Student: The target is profilin from Brassica, and the binder is a nanobody.

Target sequence: MSWQSYVDDHLMCDVEGNHLTAAAILGQDGSVWAQSAAFPQLKTEEINGITKDFEEPGFLAPTGLFLGGAKYMVIQGEPGAVIRGKKGPGGVTIKKTTQALVIGIYEEPMTGGQCNLVVERLGDYLIESDL

Starting nanobody: QVQLVESGGGLVQAGGSLRLSCTASGRTDSLNTMAWFRQAPGKERDRVSAIILDDDLTWYHDSVKGRFTISRDNAKNTVYLQMNSLKPEDTAVYYCAAREKVTGGDSRIYQYWGQGTQVTVSS

Structure prediction before any mutation:
């Protein structure tokens, strides 16, 4: 199984009739290990903001979470482990693993809870495998 | 209990190739991940590559990505590290390591280690 098949089969999969809009697995330096076709190209400062917030929880809350120039309001995450963002009818979940960042972007009709489920499930699997 | 035995190390010129092998014996059905680590003199031990035994998902440290390939032969309980385009900076003792699935504990602990095999890359 490849990193791309994890994105295609385990992130972009059907979740109660819904799908993520975009997904990716990145190295923590921002290098793309795999991504869906619609996943935005992230800027260096956006990656740095994400890693900084994992190191210092709350770093992004005052200014927002940016992905490909799009701004998300930071909502309740899990300090050092999960960053969650909201943008209108959609949002994003970012799960930190030992070696990677697992990212899912959703829009209605998918819910934030469904996005959290698929993203964090894969992230937990990778953590259990020291990845 | 699991035992790991490495082989395939040696001396090679820069640009050359080596293939390391690690054979696992004992209660191998409980293993979740196998990995290759390396340690150069005066440096910390670093994970070079890993493979999840359940589905063959692989990971590589950035310094070896594109040059090294981890693979395995299930029938022989053997994991390989194919090392191509070797550089003097790859000179190290290479260790095979394995871990069982850990829930709720420190996921970075490898419980089983081989004795290591020396790889020396001359310029």
């Amino acid at each position: 199984m490849s990193w791309q098949s994890y994105v295609d089969d385990h992130l972009m999969c059907d979740v109660e009739g819904n799908h993520l809009t975009a997904a990716a697995i990145l190295g923590q330096d921002g290098s793309v290990w795999a991504q869906s076709a619609a996943f935005p190209q992230l800027k260096t400062e956006e990656i740095n903001g994400i890693t900084k917030d994992f190191e210092e929880p709350g770093f992004l809350a005052p200014t927002g979470l940016f992905l490909g120039g799009a701004k998300y309001m930071v909502i309740q995450g899990e300090p050092g482990a999960v960053i969650r963002g909201k943008k209108g009818p959609g949002g994003v979940t970012i799960k930190k693993t030992t070696q990677a960042l697992v990212i899912g972007i959703y829009e209605e009709p998918m819910t934030g809870g469904q996005c959290n489920l698929v993203v964090e499930r894969l992230g937990d699997y990778l953590i259990e495998s020291d990845l | 209990q699991v035992q790991l035995v490495e082989s395939g190390g040696g001396l090679v010129q820069a640009g050359g190739s080596l293939r390391l092998s690690c054979t696992a014996s004992g209660r191998t059905d409980s293993l979740n991940t196998m990995a290759w680590f390396r340690q150069a003199p005066g440096k910390e031990r670093d994970r070079v590559s890993a493979i999840i035994l359940d589905d063959d998902l692989t990971w590589y440290h950035d310094s070896v990505k594109g040059r090294f390939t981890i693979s395995r032969d299930n029938a022989k309980n053997t994991v390989y590290l194919q090392m191509n385009s070797l550089k003097p900076e790859d000179t190290a003792v290479y260790y095979c390591a394995a871990r069982e699935k850990v829930t709720g504990g420190d996921s970075r602990i490898y419980q089983y280690w081989g004795q290591g095999t020396q790889v020396t890359v001359s310029s």

Tutor: All structures and outcomes here are computed, and no experiment supports what they suggest about binding.

Student: Numbering each chain sequentially, what does L to V at position 57 of the binder do?

Tutor: It is predicted to be strongly beneficial. In CDR2, L57 lies against the target's S2, W3 and Y6. Valine keeps those contacts and adds M1, while the binder's W59 gains a hydrogen bond to the target's Q99. The shorter hydrophobic side chain probably lets the loop settle closer to profilin's N-terminus. This mutant becomes the parent sequence.

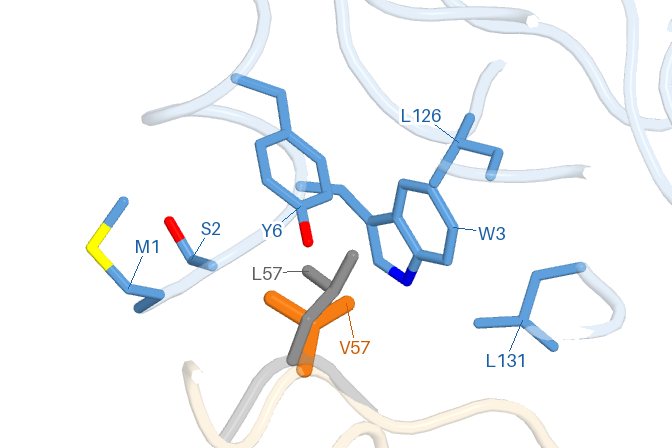
L to V at position 57 beside target M1, S2, W3 and Y6, with the old side chain gray, the new one orange and target residues blue. The close-ups each come from a single predicted structure, whose polar contacts are dashed; a bond that most other predictions lack is treated as absent in the text.

Student: What about D to L at position 56 with R to S at position 99?

Tutor: That is a large predicted loss, so the parent sequence stays. D56 in CDR2 only grazes the target's M1, but R99 in CDR3 hydrogen-bonds to the backbone of target E128 and rests against D130. Serine's short reach is a plausible cause, though the mutant has no reliable modelled placement and either mutation could be responsible.

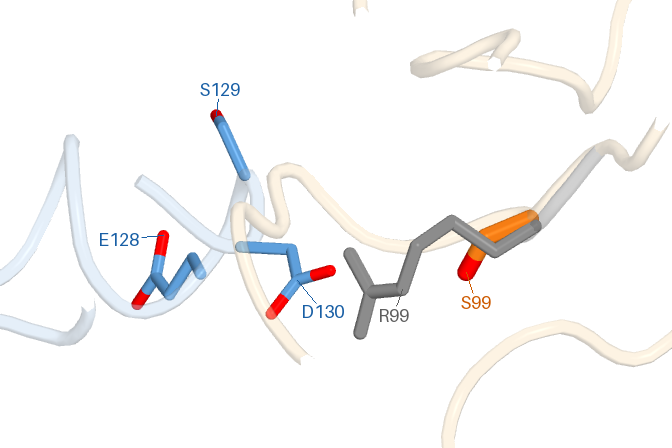
R to S at position 99, overlaid on the parent's pose, near target E128, S129 and D130.

Student: And K to R at position 101?

Tutor: The mutation is predicted to be neutral and is not kept. Either residue at this CDR3 position forms a salt bridge with the target's E128. Arginine loses lysine's packing there, while the binder's N32 picks up contact with target S129. The two positive side chains seem to serve about equally well.

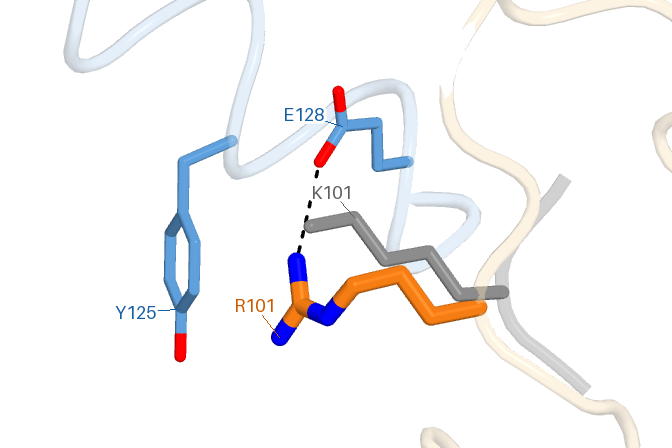
K to R at position 101, with target Y125 and E128.

Student: How does T to V at position 33 fare with R to V at position 108?

Tutor: The pair is expected to reduce affinity sharply and is dropped. T33 in CDR1 hydrogen-bonds to the backbone of the target's S129. Valine has a similar shape but no hydroxyl, so it merely packs there. In CDR3, R108 lies against target T98, whereas V108 finds no lasting contact. The binder's R99 and K101 also lose packing on the target, so the damage may have several sources.

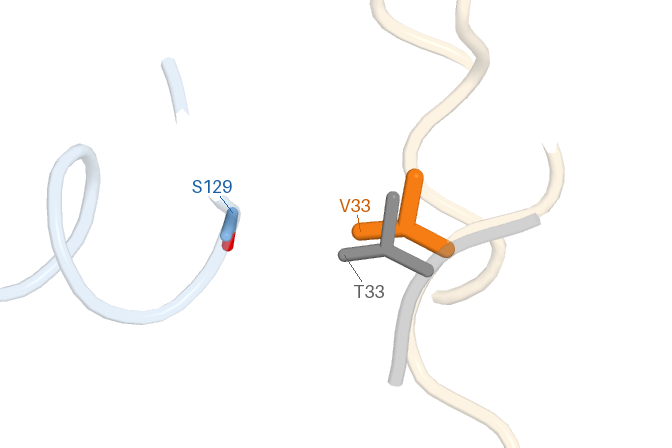
T to V at position 33, next to target S129.

Student: Suppose we make V to W at position 57 and R to H at position 99?

Tutor: The predicted effect is strongly negative, with no dependable pose, and neither is kept. Tryptophan may be too bulky for the spot valine fills among the target's M1, S2, W3 and Y6. Histidine, shorter than arginine and mostly uncharged, may fail to reach target E128 and D130. Both explanations are inferences.

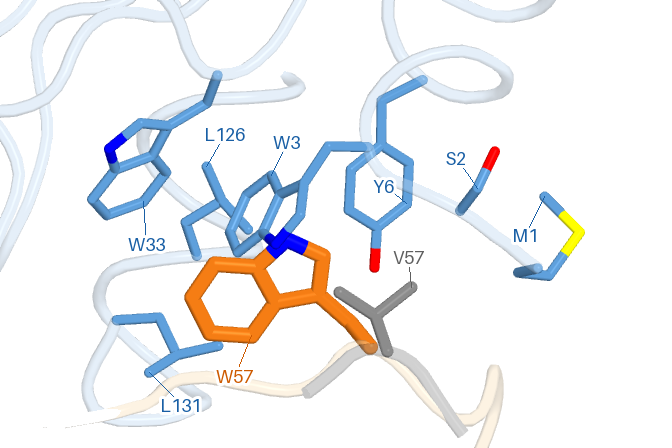
V to W at position 57, overlaid on the parent's pose, among target residues including M1, S2, W3 and Y6.

Student: What comes of T to D at position 33 plus Y to I at position 110?

Tutor: This mutant is predicted to bind far more weakly, and the parent sequence stands. Its placement is uncertain, so only the old contacts can guide us. Aspartate puts a negative charge where T33 bonds to a backbone in an acidic stretch of the target. Isoleucine cannot make the hydrogen bond that Y110, in CDR3, forms with target D130.

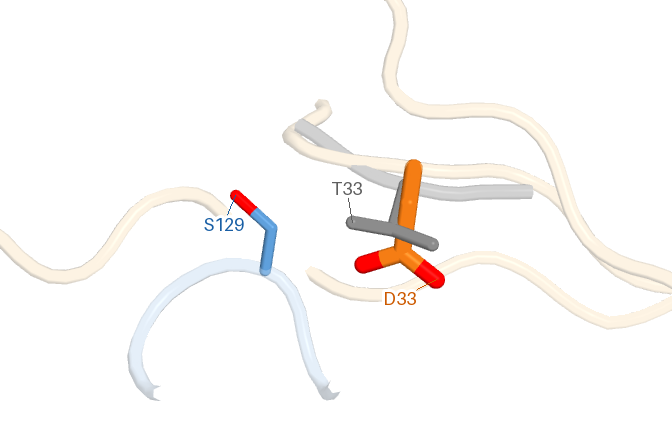
T to D at position 33, overlaid on the parent's pose, by target S129.

Student: And D to N at position 55 with V to N at position 102?

Tutor: Together they are predicted to be highly deleterious and are discarded. D55 in CDR2 hydrogen-bonds to the target's Y6 and Y125, and its backbone pairs with that of M1. V102 in CDR3 only brushes target E128. Asparagine may accept the tyrosines' hydrogen bonds less well than aspartate, but no trustworthy pose emerges to test that idea.

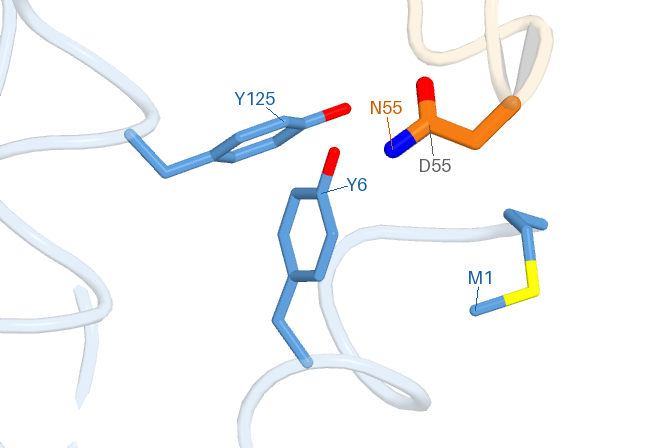
D to N at position 55, overlaid on the parent's pose, with target M1, Y6 and Y125.

Student: What about N to R at position 32 with R to K at position 108?

Tutor: This is a predicted gain, and the mutant becomes the parent sequence. N32 in CDR1 hydrogen-bonds to the backbone of target E128. Arginine instead forms a salt bridge with E128 and lies along Y125 and S129, while the binder's K101 gives up its own bridge to E128. K108 makes only glancing contact with target T98 and D130. The broader contact of R32 looks the likelier source of the gain, though it is not tested alone.

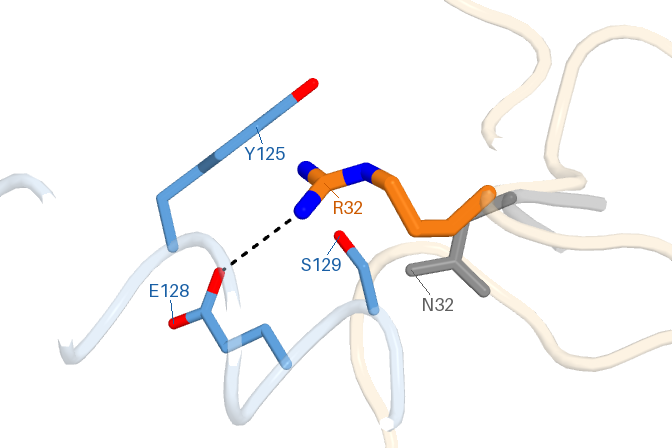
N to R at position 32, with target Y125, E128 and S129.

Student: Does G to S at position 104 matter?

Tutor: Predicted affinity is essentially unchanged, so glycine stays. Neither residue holds a steady contact with the target from this CDR3 position, which fits the lack of effect.

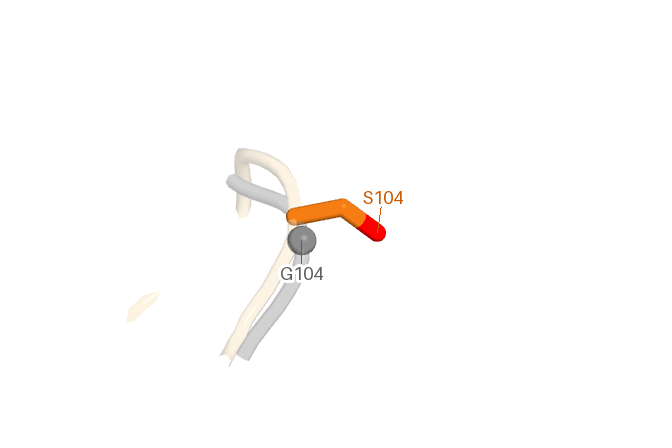
G to S at position 104, with no target residue near enough to show.

Student: How about R to K at position 32 and T to S at position 33?

Tutor: They are expected to reduce affinity and are not carried forward. Lysine keeps the salt bridge to target E128 but loses arginine's packing on Y125 and S129. Serine touches S129 without making threonine's backbone hydrogen bond, despite having a hydroxyl. The binder's Y110 also lets go of target D130. Preserving charge and functional group does not appear to be enough here.

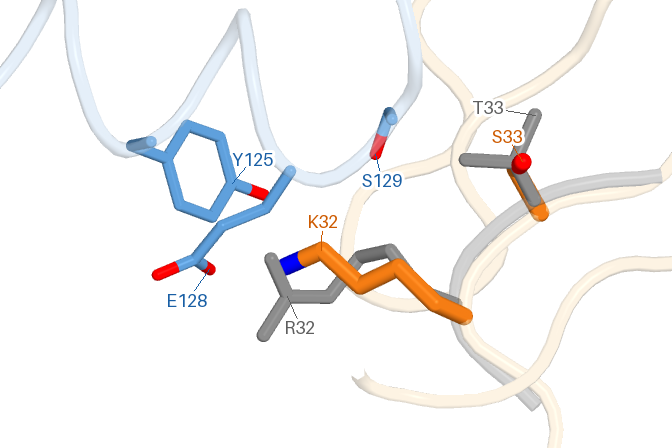
R to K at position 32 and T to S at position 33, with target Y125, E128 and S129.

Student: And T to I at position 33 with D to P at position 54?

Tutor: A large loss is predicted, without a credible pose, so the parent sequence is retained. Isoleucine cannot reproduce the hydrogen bond from T33 to target S129. D54 hardly meets target Y125, but proline could distort CDR2 right beside the binder's well-connected D55.

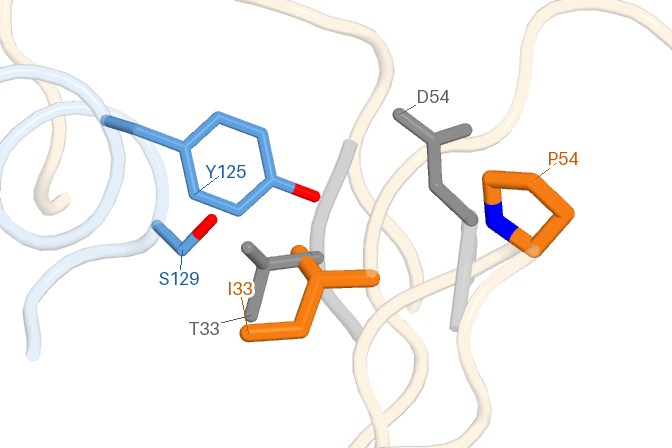
T to I at position 33 and D to P at position 54, overlaid on the parent's pose, near target Y125 and S129.

Student: What happens with V to G at position 102 and K to G at position 108?

Tutor: The pair is expected to enhance affinity and gives the new parent sequence. V102 has no stable target contact, and K108 only skims T98 and D130. The glycines form backbone hydrogen bonds, G102 to target E128 and G108 to target D130. The binder's T103 also bonds to E128 through its backbone, and R99 reaches the backbone of target I127, although R32 trades its salt bridge with E128 for packing. Shedding these side chains probably lets the CDR3 backbone approach the acidic residues.

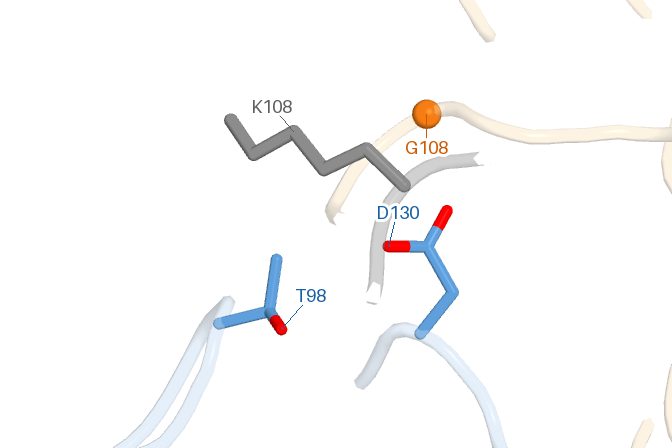
K to G at position 108, with target T98 and D130.

Student: What of A to S at position 50 with D to E at position 56?

Tutor: The predicted effect is negative, and both are left out. Before and after, these CDR2 residues make only faint contact, position 50 with target L131 and position 56 with M1, which does not explain the result. Farther away, the binder's T103 and G104 lose backbone hydrogen bonds to target E128, although R32 regains its salt bridge.

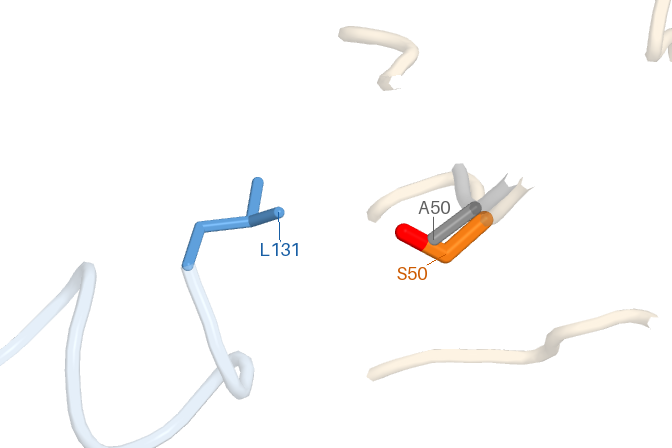
A to S at position 50, beside target L131.

Student: And D to E at position 54 with D to M at position 55?

Tutor: The mutant is predicted to bind much more weakly and is set aside. E54 gains a hydrogen bond to target Y125, but M55 only packs against Y6, losing aspartate's hydrogen bonds to M1, Y6 and Y125. The binder's V57 also loses contact with M1. The new bond apparently cannot make up for the network around D55.

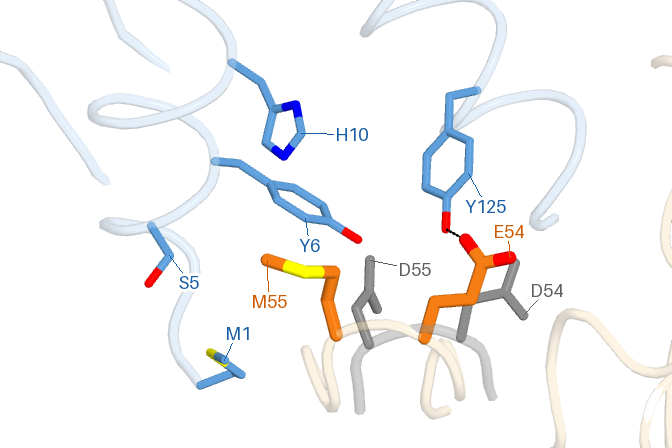
D to E at position 54 and D to M at position 55, with target residues including M1, Y6 and Y125.

Student: What about D to N at position 106 with Y to R at position 110?

Tutor: That is predicted to be strongly deleterious, so the parent sequence holds. In CDR3, D106 has only marginal contact with target D130, while Y110 packs against it and hydrogen-bonds to it. Neither replacement stays in touch with the target, even though arginine might seem a natural partner for aspartate. The binder's R99 gains a salt bridge to D130, but R47, W59 and R99 all lose hydrogen bonds to the target.

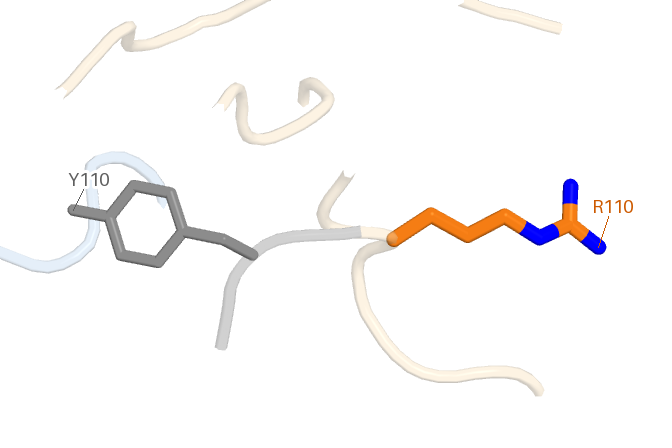
Y to R at position 110, with the parent overlaid on the mutant's pose and no target residue near enough to show.

Student: Which design comes out best overall?

Tutor: The one with R32, V57, G102 and G108. It has a confidently modelled interface and is predicted to bind much more tightly than the starting nanobody.

Final sequence: QVQLVESGGGLVQAGGSLRLSCTASGRTDSLRTMAWFRQAPGKERDRVSAIILDDDVTWYHDSVKGRFTISRDNAKNTVYLQMNSLKPEDTAVYYCAAREKGTGGDSGIYQYWGQGTQVTVSS

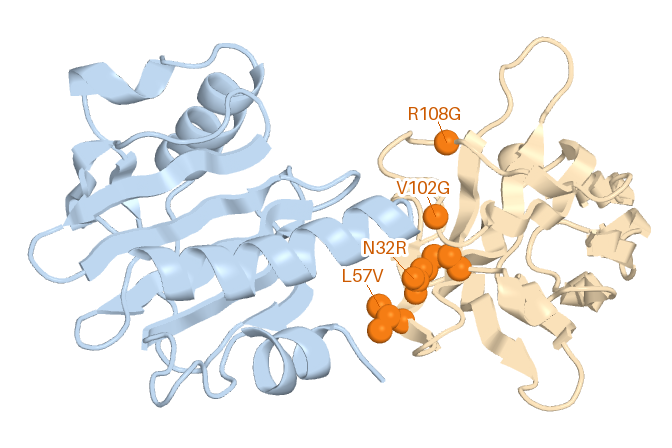
The whole final complex, with the target pale blue, the binder pale orange and side chains that differ from the start as orange spheres.

Student: So what does this target want from a binder?

Tutor: The predictions favor holding both ends of profilin together. Around its N-terminus, they favor a compact hydrophobic valine at binder position 57, the only substitution to give a predicted gain by itself, and aspartate at 55 to bridge target Y6 and Y125. The binder's T58 bonds through its backbone to target W3, W59 covers W33, Q99 and L131, and I52 packs on Y125, S129 and L131, though none of these three is varied.

At the acidic C-terminus, they favor well-placed hydrogen-bond donors. Binder R32 lies along Y125, E128 and S129, T33 and R99 bond to the target's backbone, and Y110 and the framework residue R47 hold D130. Glycines at 102 and 108 appear to let the CDR3 backbone join in.

The predictions argue against replacing the binder's T33, D55, R99 or Y110, or putting a bulky ring at 57, with the caution that each of those mutations comes paired with another. Positive charge alone seems insufficient, since several mutants gain a salt bridge, lose hydrogen bonds and are predicted to bind more weakly.